Mutational analysis of a minibinder against a tetracyclin repressor-like protein

The surface covered by the binder was a largely hydrophobic patch of helices and adjoining loops, bordered by charged residues, on a tetracyclin repressor-like C-terminal domain-containing protein from Actinomycetota. All structures and binding effects described here were predicted by computation rather than measured.

Target sequence: MLDSEQRRTFAALADVLIPASGPMPSATAAGVPEALIDQVLGYRPDLAETFAGAVASCAGQGPEAALDELAARRPDQFQALTLLTAGAYFLSPQVKSALPYDSPPRAAHDDTDAYVDMLVDVVERGFPTA

Starting sequence of the 87-residue minibinder: DEEVLEAIFKYLGLKSEGEREMARILYRVYKRRIDVLVAKLGKGLSEEERRELRVEITLAYFKESFKMSGEIEGNPFFKYLLEAVER

Modelled complex:
């Protein structure tokens, strides 16, 4: 579990990774350093130590320089940091409201019905059987 | 970068603005590491070959995010994206 200093360090890193952009909130505005990152860490306890190590490695540095160093020299720490940050971000209700991917289902089912009809037509018209 | 994102949009079938913005955010999250890997593995490659390498590396990182987010939320959108990238 992250203490207050670790959360502060992580919040700075997260905002470099995901700054505010148009309608999209920054990582901190989305709530990533609070409950969301804890939720993701609970889902991936196998990455929790590596994630905490990544945050600790970045302490006391400018967040951009720390991320440059981490990406170059600590790929496992960078991967844990970035994977969990993105996962937490996409759990945010604010982010879900800005991204309509949970709105009406995609039309994949419509394509499925048409796909079956096409296969029948192809077989009747000369689609060779193997 | 924009050419790389357009290739990713085509590969994954991302058509809506929300889908494309999700991909832009993920690319930005991983970009530092993608840049390092392209520089290391792309020595001696042409510009086009490096661009193709960058797309492949980017999709590998996206795959991990789609896997995790699809499982955490049970969101079929991320599960469909995972299937597309594993192709």
């Amino acid at each position: 579990m992250l203490d207050s200093e670790q959360r502060r360090t992580f919040a700075a890193l997260a905002d470099v990774l995901i700054p505010a952009s148009g309608p999209m909130p920054s990582a901190t505005a989305a709530g990533v350093p609070e409950a969301l990152i804890d939720q993701v860490l609970g889902y991936r306890p196998d990455l929790a130590e590596t994630f905490a190590g990544a945050v600790a490695s970045c302490a006391g540095q400018g967040p951009e320089a720390a991320l440059d160093e981490l990406a170059a020299r600590r790929p496992d720490q960078f991967q844990a940091l970035t994977l969990l940050t993105a996962g937490a971000y996409f759990l945010s209700p604010q982010v879900k409201s800005a991204l309509p991917y949970d709105s009406p289902p995609r039309a994949a089912h419509d394509d499925t019905d048409a796909y079956v009809d096409m296969l029948v037509d192809v077989v009747e018209r000369g689609f060779p059987t193997a | 970068d924009e050419e790389v994102l357009e290739a990713i949009f085509k590969y994954l079938g991302l058509k809506s603005e929300g889908e494309r913005e999700m991909a832009r955010i993920l690319y930005r999250v991983y970009k530092r590491r993608i840049d390092v890997l392209v520089a290391k593995l792309g020595k001696g490659l042409s510009e086009e070959e490096r661009r193709e390498l960058r797309v492949e590396i980017t999709l590998a990182y996206f795959k991990e995010s789609f896997k995790m987010s699809g499982e955490i939320e049970g969101n079929p959108f991320f599960k469909y994206l995972l299937e597309a990238v594993e192709r």

On the binder's second helix, Ile25 lay against target Ile18, Met24, Tyr89 and Phe90, and Val29 against target Ile18 and Thr82. The third helix presented Met68 and Ile72 to the region around target Val40, and the fourth contributed Phe77 and Phe78. Each mutant was built from and compared with the working design, the best sequence up to that point. All mutations were in the binder.

With Glu73 to Leu and Phe78 to Tyr in place, the starting design was predicted to be matched as a binder. On the third helix, Leu73 gave up a salt bridge to target Lys96, kept contact with Leu91 and reached Tyr43 and Gly87. Tyr78 lay against target Phe90 as phenylalanine had. New nonpolar contact may have offset the lost charge pair. Neither mutation was kept.

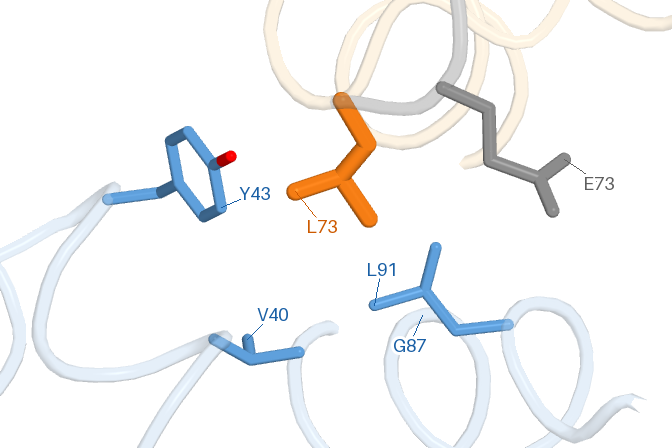
Glu73 to Leu near target Tyr43, Gly87 and Leu91, with the old binder superposed on the new pose (old side chain gray, new orange, target residues blue). Dashes in these pictures mark polar contacts in a single prediction; the text follows the consensus of the predictions, so the two can differ.

After Lys40 to Glu and Met68 to Glu, the modelled binder likely bound as before. Position 40, on the second helix, had only grazed target Ala72. Met68 had rested on target Val40, Arg44, Leu83 and Leu84, whereas Glu68 merely brushed Arg44. The contacts did not explain why this loss was tolerated, and the starting design was retained.

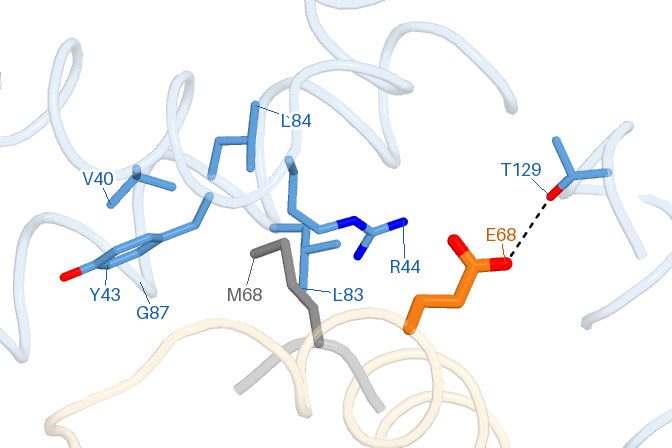
Met68 to Glu, with target Val40, Arg44, Leu83 and Leu84.

The binder with Gly13 to Tyr matched the working design in the predictions. This loop position went from marginal contact with target Arg106 to a backbone hydrogen bond with it. Such a bond may compete with water and add little, and the mutation was not adopted.

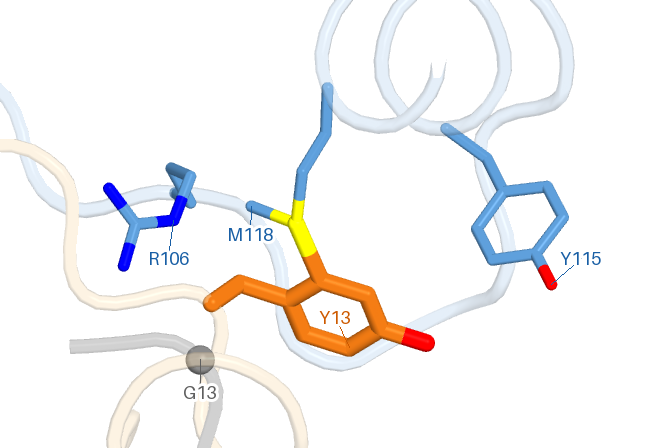
Gly13 to Tyr, with target Arg106, Tyr115 and Met118.

In silico, Ile25 to Glu with Phe78 to Val greatly lowered affinity for the target. Glu25 retained contact with target Met24 but lost Ile18, Tyr89 and Phe90, and the smaller Val78 no longer reached target Phe90. Placing a carboxylate in a hydrophobic site was probably costly, although its effect could not be separated from removal of the aromatic ring. The pair was discarded.

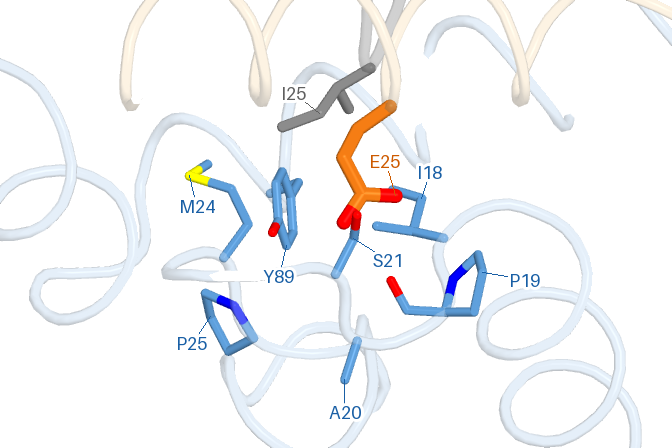
Ile25 to Glu, with target Ile18, Pro19, Met24 and Tyr89.

Once Ile72 to Val was introduced, the working design was equalled in predicted binding. Shorter by one carbon, valine lost target Val40 but still met Tyr43 and Leu91, which apparently sufficed. Isoleucine stayed in place.

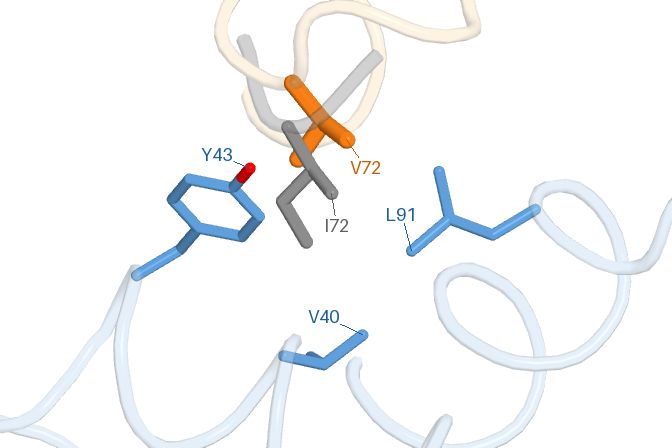
Ile72 to Val beside target Val40, Tyr43 and Leu91.

After Arg32 to Lys and Ala84 to Asn, the binder was predicted to bind more tightly. On the second helix, Lys32 preserved arginine's contacts with target Leu67, Asp68 and Phe78, and formed a salt bridge to Glu64 as well as Asp68. On the fourth helix, Asn84 reached target Ala108, where alanine had made no lasting contact. Binder Arg28 also gained a hydrogen bond to the backbone of target Val16. Better pairing with the acidic patch was a plausible cause, but neither mutation was tested alone. This mutant became the working design.

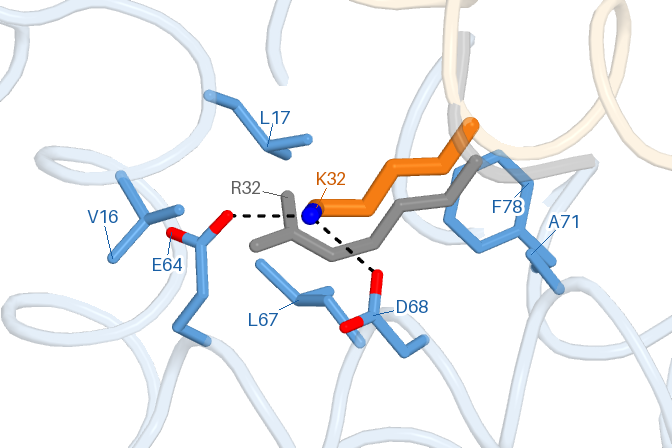
Arg32 to Lys, with target Glu64, Leu67, Asp68 and Phe78.

The binder with Ser65 to Asn and Asn84 to His was predicted to underperform the working design. Asn65, on the third helix, only skimmed target Leu83 and Ala86, as serine had, while His84 lost target Ala108. The salt bridge from binder Glu19 to target Arg106 and the bond from binder Arg28 to target Val16 also disappeared. These scattered losses may have accounted for the decline, and both mutations were dropped.

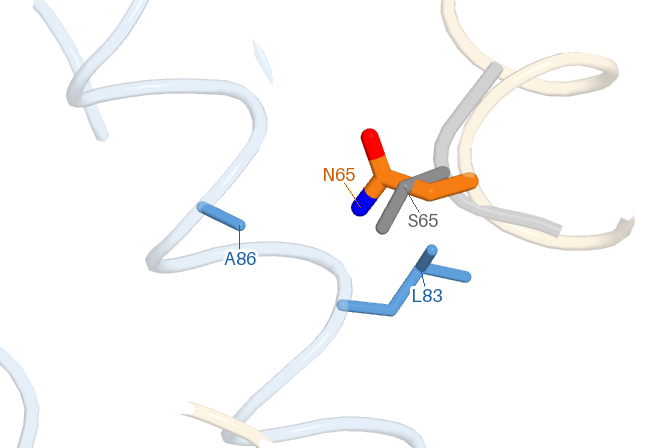
Ser65 to Asn beside target Leu83 and Ala86.

Tyr30 to His lowered the computed affinity. Tyr30, on the second helix, had rested on target Thr82. Histidine kept that contact, added a hydrogen bond to it and reached target Leu83, but the binder shifted and its Arg28 lost the bond to target Val16. That loss, or the cost of stripping water from a more polar ring, may have outweighed the gains. Tyrosine was retained.

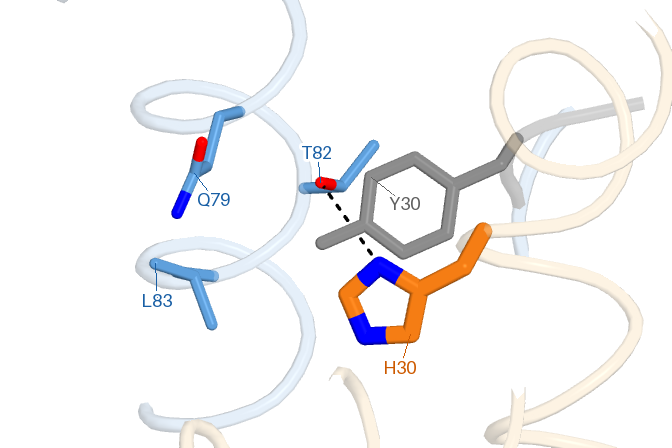
Tyr30 to His, with target Gln79, Thr82 and Leu83.

When Ile72 to Trp and Glu83 to Lys were introduced, the working design remained the better predicted binder. Trp72 spread over target Val40, Tyr43, Arg44 and Gly87 but left Leu91, and binder Met68 lost target Val40 and Leu84. Lys83, on the fourth helix, exchanged a faint contact with target Ala108 for one with Val116. The bulky indole may have crowded its neighbour, though the charge reversal could also have contributed.

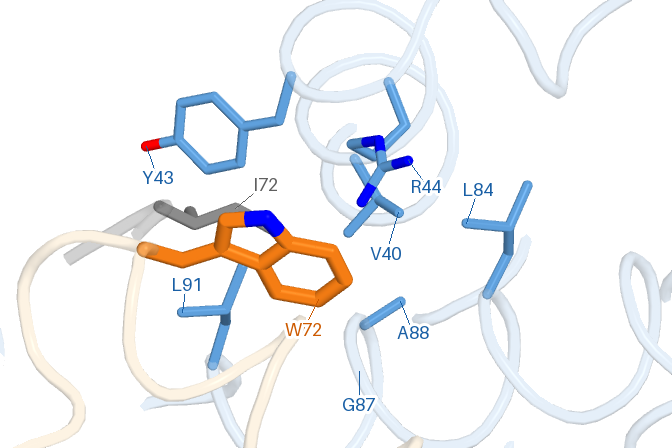
Ile72 to Trp, with target Val40, Tyr43, Arg44, Gly87 and Leu91.

After Arg28 to Trp and Tyr30 to Phe, the binder was expected to bind more loosely. Arg28 had lain against target Pro19 and hydrogen-bonded to the Val16 backbone, whereas Trp28 only grazed target Leu17. Phe30 kept target Thr82 and added Leu83. The lost contacts pointed to position 28, without excluding a role for the tyrosine hydroxyl. Neither mutation was carried forward.

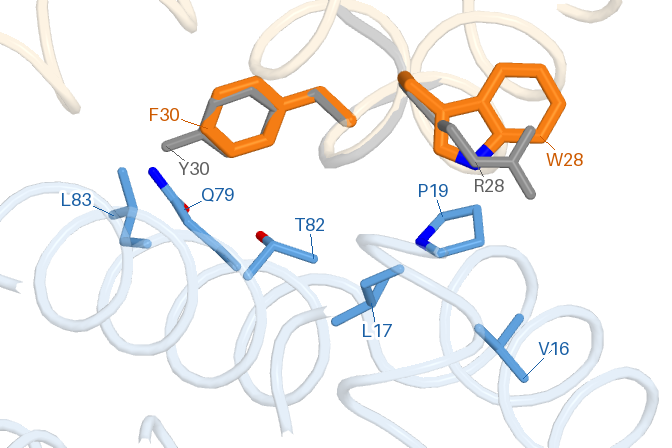
Arg28 to Trp and Tyr30 to Phe, with target Val16, Leu17, Pro19, Thr82 and Leu83.

The binder with Val29 to His and Val36 to Ile fell far short of the working design in predicted binding. His29 added target Leu17 and Thr85 to valine's contacts and hydrogen-bonded to the Thr82 backbone. Further along the second helix, Ile36 met target Ala71 as well as Ala72. However, binder Ile25 lost target Ile18 and Phe90, and binder Arg28 lost its backbone partner. A larger, polar residue at position 29 may have pushed the helix out of position, although it was not tested alone. The mutant was set aside.

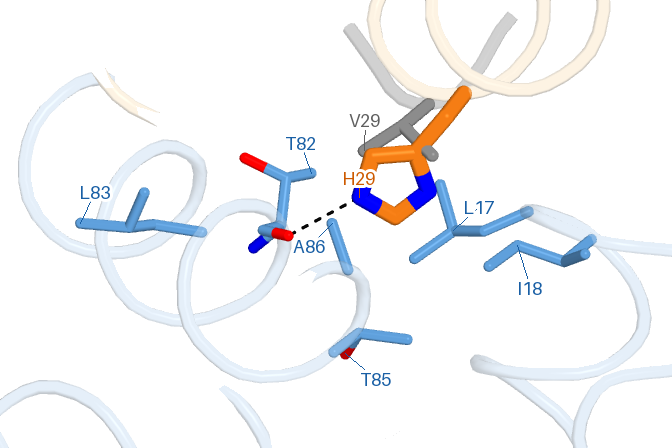
Val29 to His, with target Leu17, Ile18, Thr82 and Thr85.

In silico, Glu17 to Arg with Glu73 to Asp left affinity essentially unaltered. Position 17, early in the second helix, made no stable contact with either charge. Asp73 kept both the contact with target Leu91 and the salt bridge to Lys96, so the shorter acid seemed an adequate substitute. The working design was unchanged.

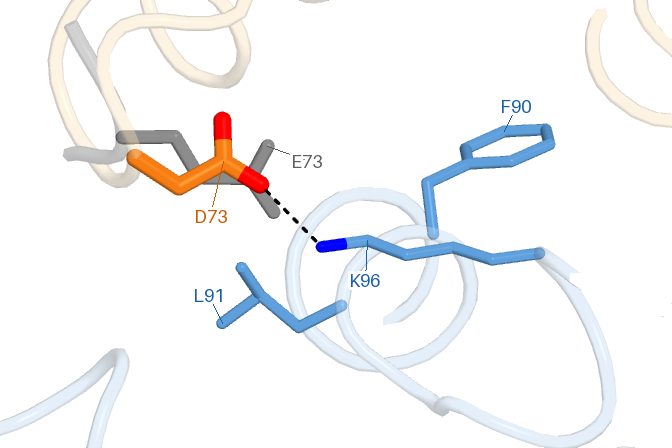
Glu73 to Asp, with target Phe90, Leu91 and Lys96.

With Ser69 to Met in place, the working design was outperformed in predicted binding. Ser69, on the third helix, had scarcely reached target Gly87, whereas methionine lay against both Gly87 and Phe90. Glycine leaves room on a helix surface, and the flexible, nonpolar side chain probably filled that space beside the aromatic ring. Binder Glu21 lost contact with target Met24, but this did not cancel the benefit. Met69 joined Lys32 and Asn84 in the working design.

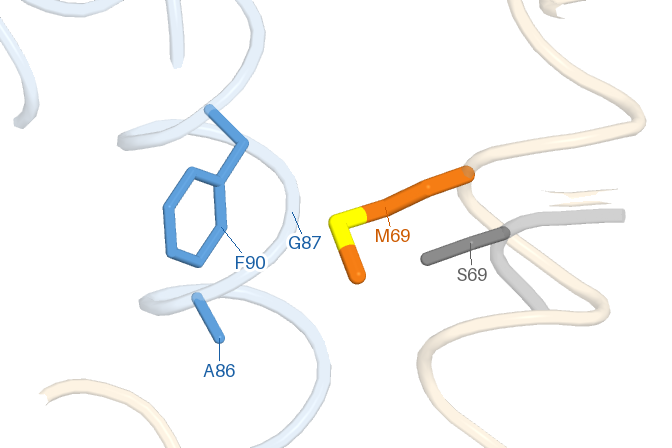
Ser69 to Met, with target Ala86, Gly87 and Phe90.

After Met68 to Leu, the binder was predicted to bind much as before. Leucine kept target Arg44 and Leu83 but lost Val40 and Leu84, while binder Gly13 gained a backbone hydrogen bond to target Arg106. Together with the earlier glutamate mutant, this suggested that position 68 mattered less than its broad contacts implied. Methionine was kept.

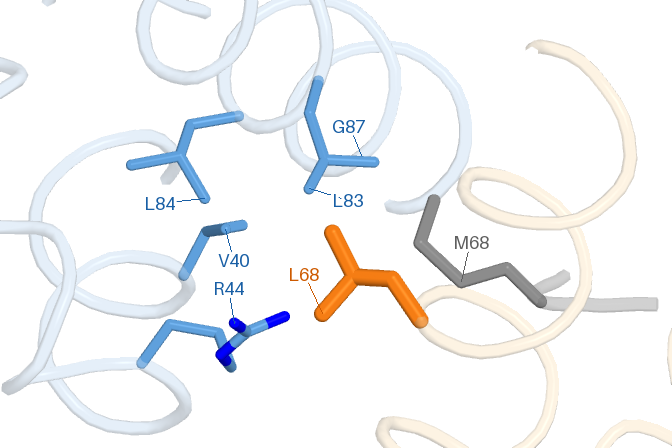
Met68 to Leu, with target Val40, Arg44, Leu83 and Leu84.

The binder with Asn75 to Met and Tyr80 to Arg was computed to match the working design. Loop residue 75, previously free of steady contact, now met target Phe90 and Leu91, but binder Glu73 lost target Leu91 and its salt bridge to Lys96. Arg80, on the fourth helix, lost tyrosine's faint contact with target Arg106. Gains and losses may have cancelled, and the pair was not adopted.

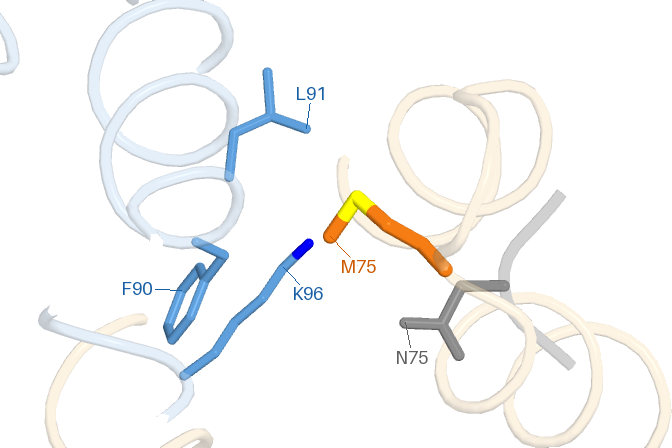
Asn75 to Met near target Phe90, Leu91 and Lys96, with the old binder superposed on the new pose.

Tyr30 to Arg with Glu73 to Trp reduced the modelled affinity. Arg30 stayed against target Thr82 and hydrogen-bonded to it. Trp73 gave up the salt bridge to target Lys96 and covered Val40, Tyr43, Gly87 and Leu91, while binder Met68 and Ile72 each lost part of their packing. Crowding by tryptophan, loss of the aromatic ring at position 30, or both could have been responsible. The mutant was rejected.

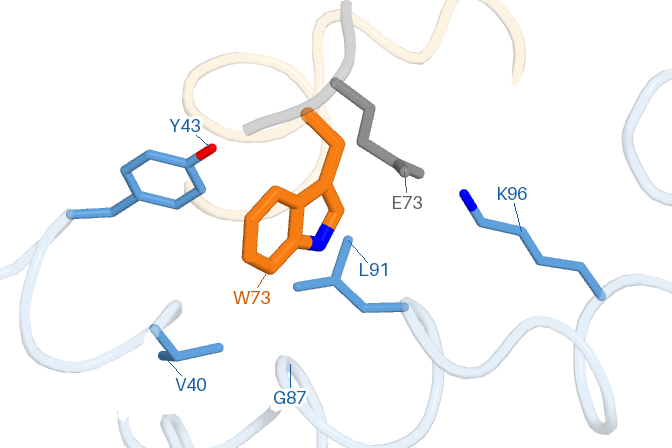
Glu73 to Trp, with target Val40, Tyr43, Gly87, Leu91 and Lys96.

When Ser65 to Val was introduced, the working design was matched in predicted binding. Valine turned serine's glancing contacts with target Leu83 and Ala86 into closer packing, but binder Met68 lost target Arg44 and Leu84. Packing seemed to have been redistributed rather than improved, and serine was retained.

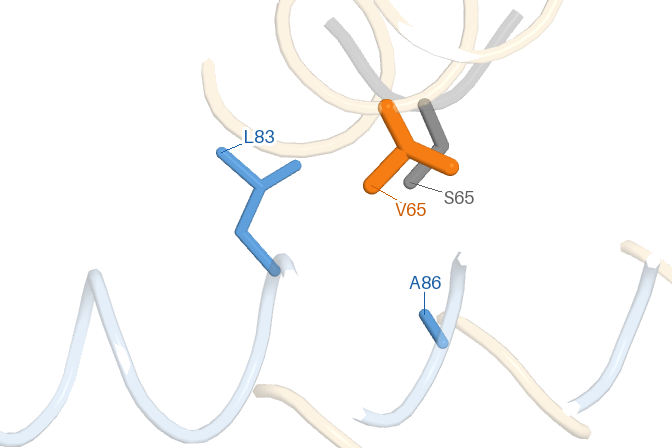
Ser65 to Val beside target Leu83 and Ala86.

After Lys15 to Asp, the binder was expected to bind as before. Neither side chain at this loop position engaged the target consistently, which probably explained why reversing the charge had little effect. The mutation was not kept.

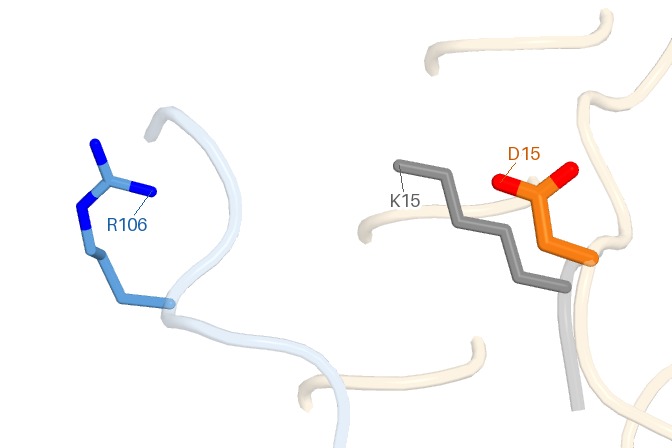
Lys15 to Asp, with target Arg106.

The best design overall carried Arg32 to Lys, Ser69 to Met and Ala84 to Asn. It was predicted to bind far better than the starting design, and its interface was modelled with confidence.

Final sequence: DEEVLEAIFKYLGLKSEGEREMARILYRVYKKRIDVLVAKLGKGLSEEERRELRVEITLAYFKESFKMMGEIEGNPFFKYLLENVER

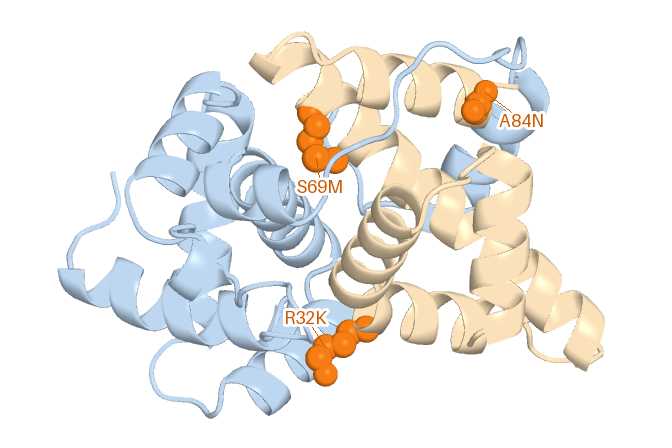
The final complex, with the target in pale blue, the binder in pale orange and side chains that differ from the start as orange spheres.

Taken together, the predictions favored a hydrophobic centre with complementary charge at its edge. On the binder's second helix, this meant aliphatic Ile25 against target Ile18, Met24, Tyr89 and Phe90, a small nonpolar Val29 beside it, and Tyr30 on target Thr82. Lysine at binder position 32 suited target Glu64 and Asp68, although its benefit was never separated from that of Asn84. Binder Arg28 also appeared worth keeping against target Pro19. Its hydrogen bond to target Val16, like the Asn84 contact, was not evident in the final model, so neither could be considered essential. On the third helix, the predictions favored methionine at position 69 against target Gly87 and Phe90, and a medium-sized aliphatic residue at position 72.

Binder positions 13, 15, 17 and 68 tolerated the replacements tried, as did position 73 with leucine or aspartate. The predictions disfavored mutants with a charge at position 25, a larger polar residue at 29, any of the tested replacements for Tyr30, or tryptophan at 28, 72 or 73, although of these only Tyr30 to His was examined alone. New contacts were a poor guide to predicted binding when they came at the expense of neighbouring side chains already seated on the target.